Researcher: The target is UPF0301 protein SAMN05216241_10343 from Alphaproteobacteria, or possibly one domain of it: MAHTEATSLTGQLLVAMPTMGDPRFERAVIYVCAHNDEGAMGLIVNKLVNALTFAELLDQVGIETEGARTDVGIHFGGPVETSRGFVLHSTDYVQEGSLQVTDEMALTATLDVLRDIAHYQGPRRHLLALGYAGWGPGQLDQEIQANGWLNVAADEELIFGTATDGTWERAIGKLGFDPSSLSGHAGHA

The starting minibinder has 65 residues: EPFFYAIDDGDSPEARRSLAFFEREFRRASARSGARRPAAEVPEEELWFEVKSPRIRALRRRLAR

In silico complex, binder last:
């Protein structure tokens, strides 16, 4: 693996800095699913889509809703391909076509994973997202150097926890900063 | 404003390349798992699902600003 980037961020969280001027990513926390010489992609973990319920989503993709669970939030994963769904999940569930990101985390986008979640046969932990965040070659690296994002180790409770309103503050806290001290200032780590 | 934050949505060349990158990552992972079917032979509809809702299209416009 000659010339692989020494600082691949695959499997880490990105935390949007206050200098982030793009409203799509204001206070976003992103799980990085892949990052290499060809680009990067990730999922926002802390923004919910309230325009569509899980039951409505199942109906639209042709999955039986009778007896299906109803307690699955739908996340805005990012602005690219917002009509496509992706499930970030624990690796007790892996299928052909799953992207295994780390030993503990996988990404699956098939109807099978959605059907299995709906009927209590899915992964132990899961996050359903519509759309994703994408970066071209070198772009994510440049944005980090410009202090658009800070990275922090993945944390299952940040990713899969139900209290999404405080996720950004908790992620900033893991970096050792008081969230209120970062308002309106670029951070140095 | 010296940097572009992530790729815009829609039909831009950057968005198309991002989807192609994403697809390659899925197919590469399938080959590493020892799947019986070569990654190049996996139909696109088996890689991911699509939600065709006017509400999702409207949401994209609000969040893309």
């Amino acid at each position: 693996m000659a010339h692989t980037e020494a600082t691949s961020l695959t499997g880490q969280l990105l935390v949007a800095m206050p200098t982030m001027g793009d409203p799509r990513f204001e206070r976003a926390v992103i799980y990085v699913c892949a990052h290499n010489d060809e680009g990067a992609m990730g999922l926002i973990v802390n923004k919910l889509v309230n325009a569509l319920t899980f039951a409505e989503l199942l109906d639209q993709v042709g999955i039986e809703t009778e007896g299906a669970r109803t307690d699955v939030g739908i996340h805005f994963g990012g602005p690219v391909e917002t009509s496509r769904g992706f499930v970030l999940h624990s690796t007790d569930y892996v299928q052909e076509g799953s992207l295994q990101v780390t030993d503990e985390m996988a990404l699956t986008a098939t109807l099978d994973v959605l059907r299995d979640i709906a009927h209590y046969q899915g992964p132990r932990r899961h996050l359903l997202a519509l759309g994703y965040a994408g970066w071209g070659p070198g772009q994510l690296d440049q944005e980090i150097q410009a202090n658009g994002w800070l990275n922090v180790a993945a944390d299952e409770e940040l990713i899969f926890g139900t209290a999404t309103d405080g996720t950004w503050e908790r992620a900033i806290g893991k970096l050792g900063f008081d969230p209120s001290s970062l308002s309106g200032h670029a951070g140095h780590a | 404003e010296p940097f572009f934050y992530a790729i815009d949505d829609g039909d831009s060349p950057e968005a198309r390349r991002s989807l192609a990158f994403f697809e390659r990552e899925f197919r590469r992972a399938s080959a590493r798992s020892g799947a019986r079917r070569p990654a190049a032979e996996v139909p696109e509809e088996e890689l991911w699902f699509e939600v065709k809702s006017p509400r999702i299209r409207a949401l994209r416009r609000r969040l893309a600003r």

What does the site look like?

Modeller: The binder's first helix lies across target strands carrying Met41, Phe86 and Leu107. A binder loop pairs backbones with target Ser83 and Ala109, and the second helix meets target Val49, Phe76 and Leu130. All structures and binding effects here are computed, not measured.

Researcher: With the start as the reference, what does Phe3Pro do in the binder's opening loop?

Modeller: Computed binding stays about level. Phenylalanine rests against target Ala146 and proline against target Glu143, so the aromatic ring seems dispensable.

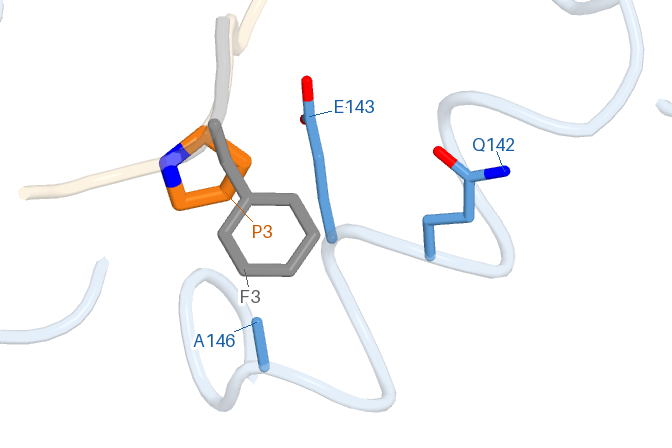
Phe3Pro is shown near target Glu143 and Ala146, with the old side chain gray, the new one orange and target residues blue. In every panel, a dashed line is a polar contact in that particular model; the description keeps to bonds found in a majority of the models.

Researcher: And Arg60Gln, in the second helix?

Modeller: There is no real change in computed binding. Arginine leans on target Thr82, and glutamine hydrogen-bonds to the same residue, apparently an even trade.

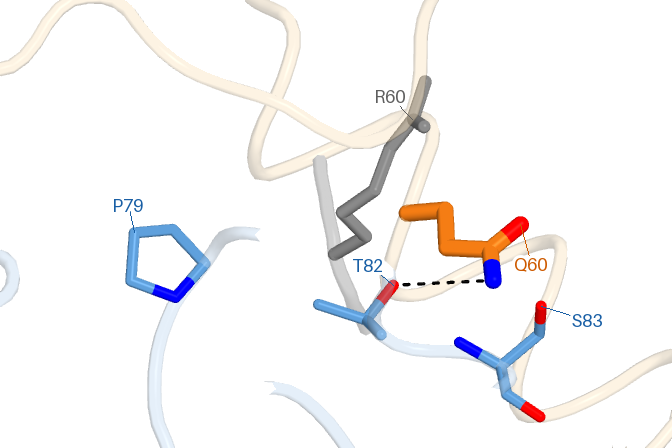
Arg60Gln appears with target Pro79, Thr82 and Ser83.

Researcher: What about Asp8Trp/Arg65Leu, at opposite ends of the binder?

Modeller: Computed binding holds steady. Position 8 exchanges a salt bridge with target Arg24 for packing against it. Binder Arg65 only grazes the target, and leucine finds no lasting partner.

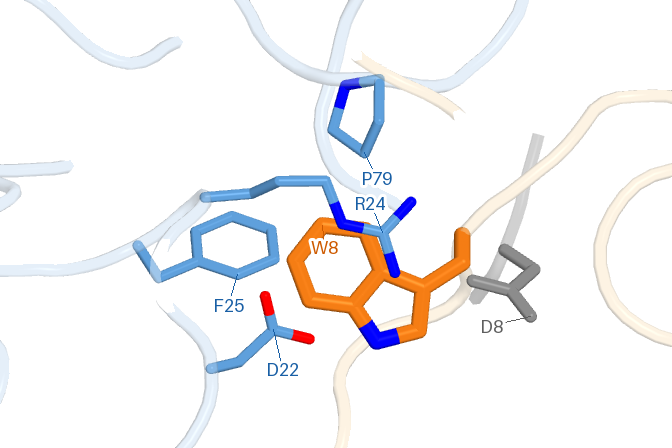
Asp8Trp is drawn with target Asp22, Arg24 and Phe25.

Researcher: How does Arg60Met fare?

Modeller: Computed binding goes up sharply, and this mutant becomes the reference. Methionine keeps arginine's contact with target Thr82 and adds target Val49, Phe76 and Leu130, while nearby binder residues also gain packing. A flexible, nonpolar chain probably suits this hydrophobic patch. Removing the charge seems insufficient, since polar glutamine brings no gain.

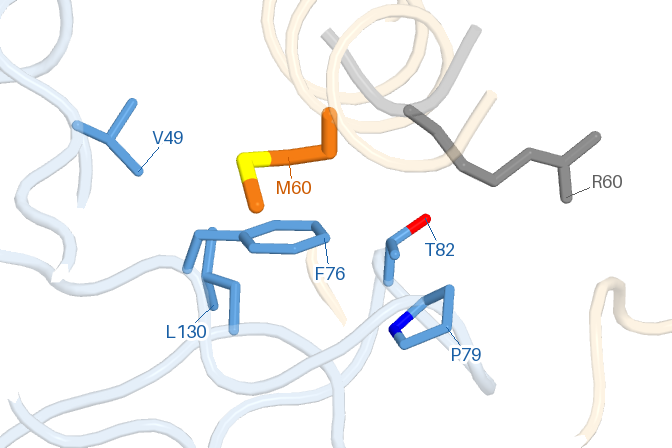
Arg60Met is shown among target Val49, Phe76, Thr82 and Leu130.

Researcher: What happens next door, with Arg61Asn?

Modeller: It leaves computed binding much the same. Asparagine turns a glancing contact with target Thr82 into a hydrogen bond, but binder Arg57 loses its packing against target Ser83.

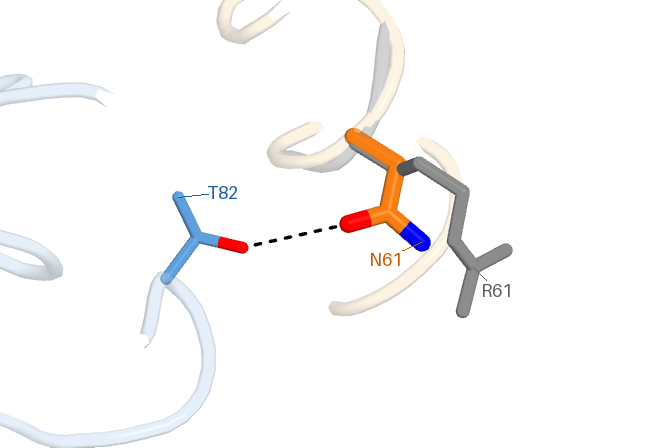
Arg61Asn appears beside target Thr82.

Researcher: And Leu19Trp/Ser30Phe, both in the first helix?

Modeller: Computed binding goes up, so both edits join Met60 in the reference. Like leucine, tryptophan touches target Glu81 and makes a backbone hydrogen bond to target Tyr132, but its broad ring also lies against target Arg84, Phe86 and Tyr132. Binder Phe30 meets target Glu96, where serine only skims Gly97. The larger side chains plausibly bury more surface, though their contributions can't be separated.

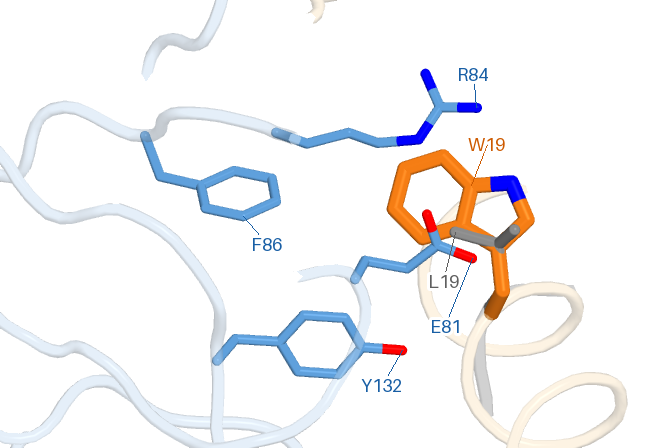
Leu19Trp is drawn with target Glu81, Arg84, Phe86 and Tyr132.

Researcher: What does Phe4Val/Asp8Glu do in the opening loop?

Modeller: Computed binding hardly moves. Either residue at position 4 only brushes the target. In this reference binder Asp8 just grazes target Pro79, and the longer glutamate reaches target Arg24 without evident benefit.

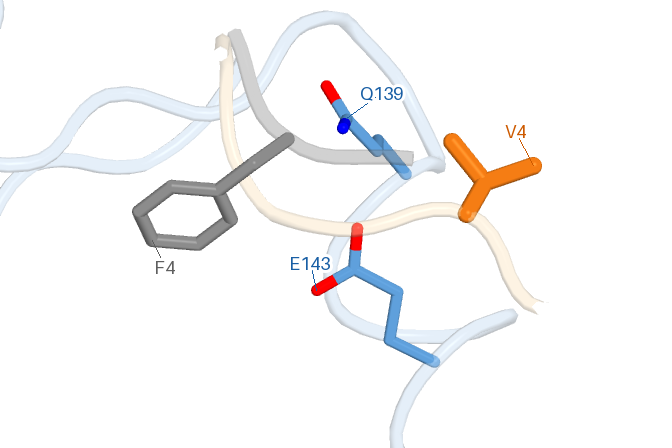
Phe4Val appears near target Gln139 and Glu143, with the old binder laid onto the new pose.

Researcher: And Ala6Ile, in the same loop?

Modeller: Computed binding is essentially unchanged. Alanine makes faint contact with target Arg24 and Pro79, whereas isoleucine settles against target Phe25, Gly134 and Trp135. The contacts don't explain why the added packing earns nothing.

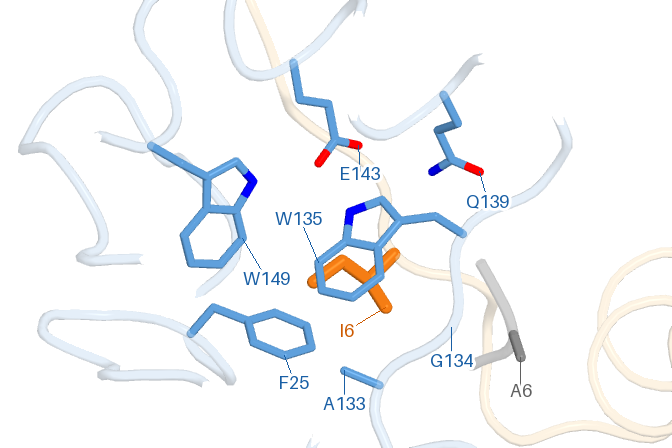
Ala6Ile is shown with target Phe25, Gly134 and Trp135, the old binder overlaid on the new pose.

Researcher: What about Tyr5Ser/Leu47Gln, in the opening loop and the loop between the helices?

Modeller: With this pair, computed binding goes down. Serine gives up tyrosine's packing against target Trp135. Glutamine replaces a loosely engaged leucine and gains a backbone hydrogen bond with target Leu111, but binder Glu44 and Trp48 both lose hold of target Arg84. Either edit could be responsible.

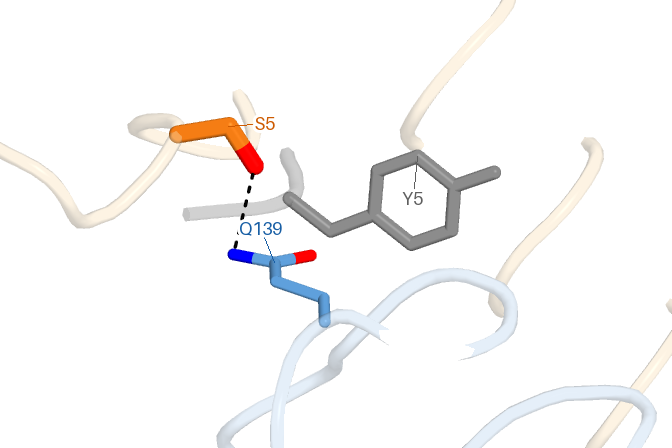
Tyr5Ser appears by target Gln139, with the old binder superimposed on the new pose.

Researcher: And Phe4Tyr/Leu47His, in those same loops?

Modeller: Computed binding goes down here too. Position 4 gains a backbone hydrogen bond to target Gln139, and histidine stays as peripheral as leucine. Binder Trp48 loses target Arg84, while binder Phe49 trades packing against target Val61 and Ala109 for Leu128. Both mutants replacing Leu47 rearrange neighbouring contacts, so it may help shape the loop, but neither isolates it.

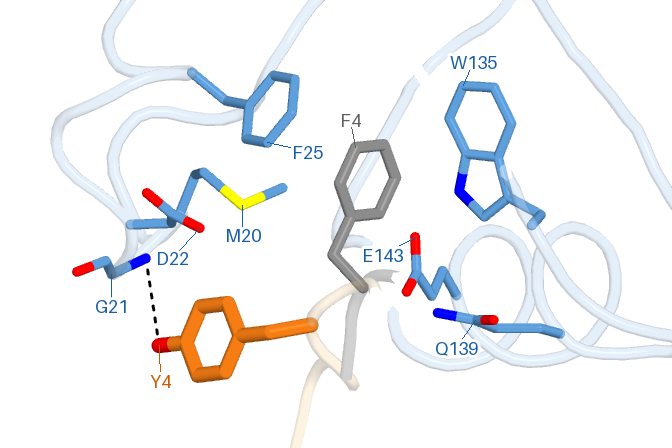
Phe4Tyr is drawn with target Met20, Trp135 and Gln139.

Researcher: How does Glu50Asp do, further along the connecting loop?

Modeller: It makes little difference to computed binding. The shorter acid loses packing against target Ser83 but keeps the hydrogen bond, which may be enough.

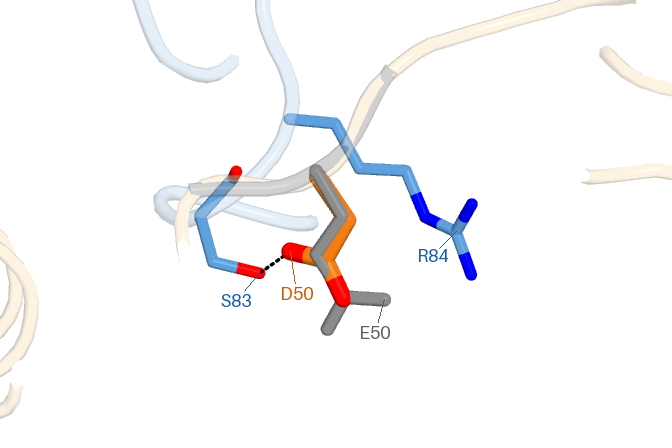
Glu50Asp is shown beside target Ser83 and Arg84.

Researcher: What about Ala29Ser, in the first helix?

Modeller: Computed binding stays put. Serine keeps alanine's contact with target Leu99 and adds hydrogen bonds to the backbone of target Ser98 and Gln100. These may only repay the cost of taking a hydroxyl out of water.

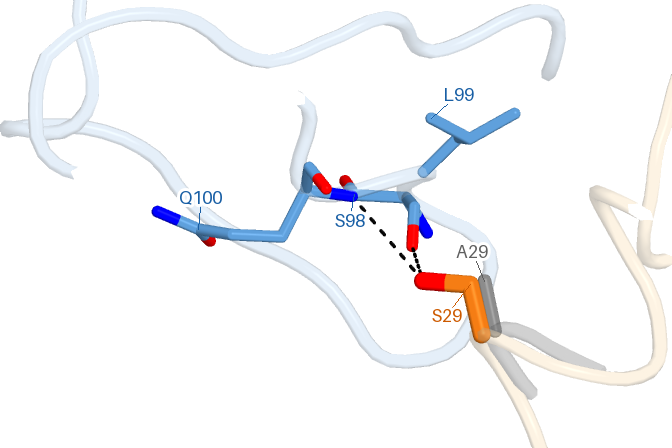
Ala29Ser appears with target Ser98, Leu99 and Gln100.

Researcher: And Leu63His, in the second helix?

Modeller: No clear shift appears in computed binding. Histidine covers target Val49 and Phe76 as leucine does, so similar bulk seems to serve.

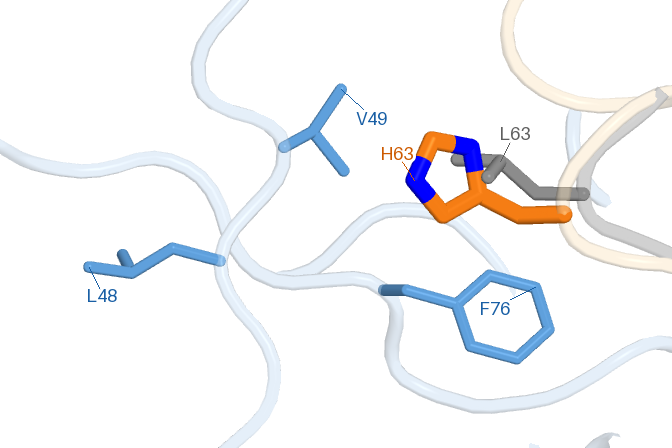
Leu63His is drawn with target Leu48, Val49 and Phe76.

Researcher: What does Ser18Phe/Leu63Ser do, with an edit in each helix?

Modeller: Computed binding goes down steeply. Binder Ser18 hydrogen-bonds to target Tyr132 through both side chain and backbone. Phenylalanine instead lies against target Gly134 and Trp135, and binder Trp19 also loses its backbone bond to Tyr132. Serine at 63 keeps target Phe76 but loses Val49. The broken hydrogen bonds are a plausible cause, though the thinner packing may share the blame.

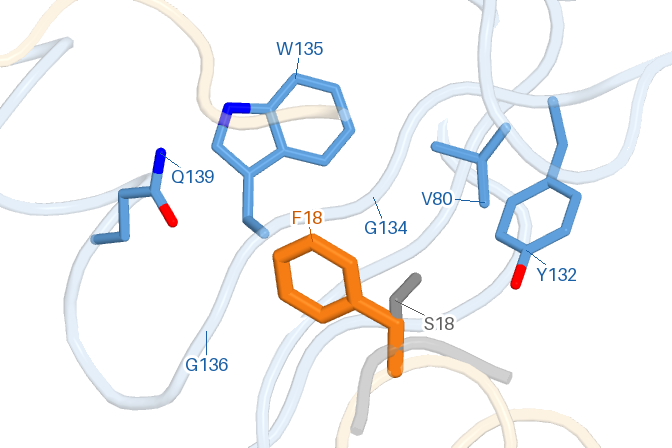
Ser18Phe is shown with target Tyr132, Gly134 and Trp135.

Researcher: And Arg28Lys, in the first helix?

Modeller: Computed binding is about the same. Arginine's salt bridge with target Glu38 disappears and lysine makes no stable contact, suggesting that this bridge contributes little.

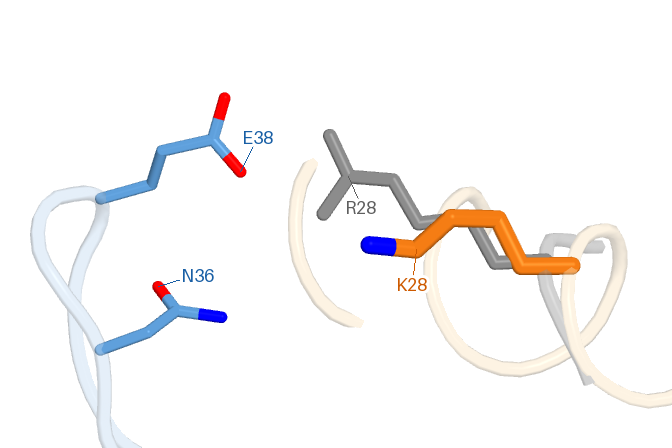
Arg28Lys appears near target Asn36 and Glu38.

Researcher: What about Phe4Ala, in the opening loop?

Modeller: The mutant matches the reference fairly closely in computed binding. Alanine rests against target Glu143, which phenylalanine only skims, so the ring appears unnecessary.

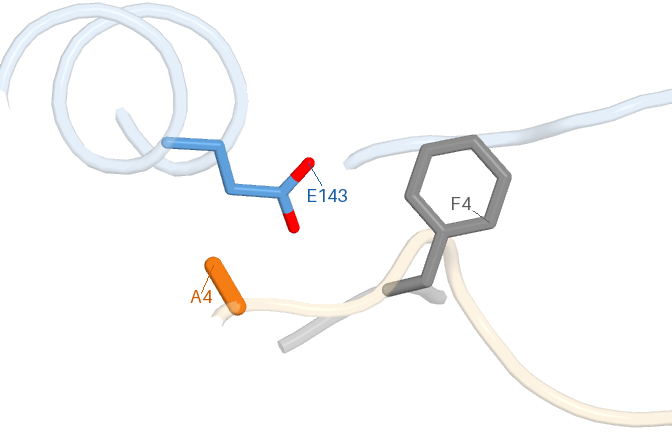
Phe4Ala is drawn beside target Glu143, with the old binder laid onto the new pose.

Researcher: How does Trp48Phe fare, in the connecting loop?

Modeller: Computed binding goes up, making this the reference. Tryptophan touches target Arg84 and Ala109, while phenylalanine keeps only Ala109. The smaller ring may fit more easily, but the contacts don't explain the gain. It also suggests that losing this Arg84 contact cannot alone explain the Leu47 mutants.

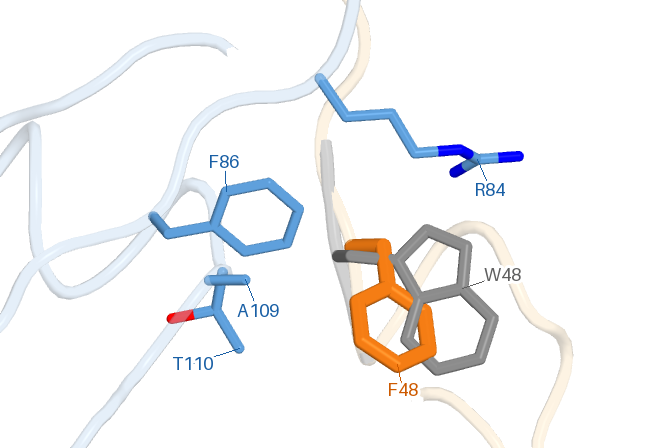
Trp48Phe is shown with target Arg84, Phe86 and Ala109.

Researcher: Which design is best overall?

Modeller: The one carrying Leu19Trp/Ser30Phe/Trp48Phe/Arg60Met. Its computed binding is far above the start's, and its interface is predicted with confidence. Its sequence is: EPFFYAIDDGDSPEARRSWAFFEREFRRAFARSGARRPAAEVPEEELFFEVKSPRIRALMRRLAR

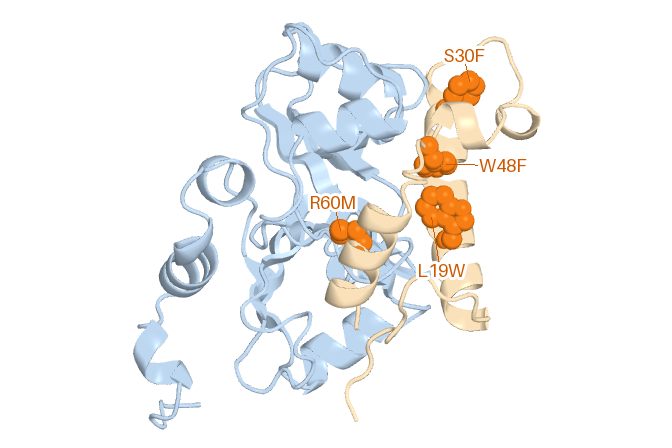
The whole final complex has the target in pale blue and the binder in pale orange, with side chains that differ from the start as orange spheres.

Researcher: So what does this target want from a binder?

Modeller: The predictions most clearly favor nonpolar methionine over arginine or glutamine at binder position 60, facing target Val49, Phe76 and Leu130. They also favor phenylalanine over tryptophan at 48, and the aromatic pair Trp19 and Phe30 taken together.

Binder Phe21, Phe22 and Phe26 cover the target's strands, while binder Phe49 and Val51 supply hydrophobic packing and backbone pairing, though no mutant tests these five. On the evidence of paired edits, it seems safest to keep the binder's small, hydrogen-bonding Ser18 beside target Tyr132, a ring at 5, leucine at 47 and some bulk at 63.

Above all, the predictions argue against combining a large ring at 18 with a small polar residue at 63. Extra hydrogen bonds at 29 or 61, or more packing in the opening loop, bring little predicted benefit.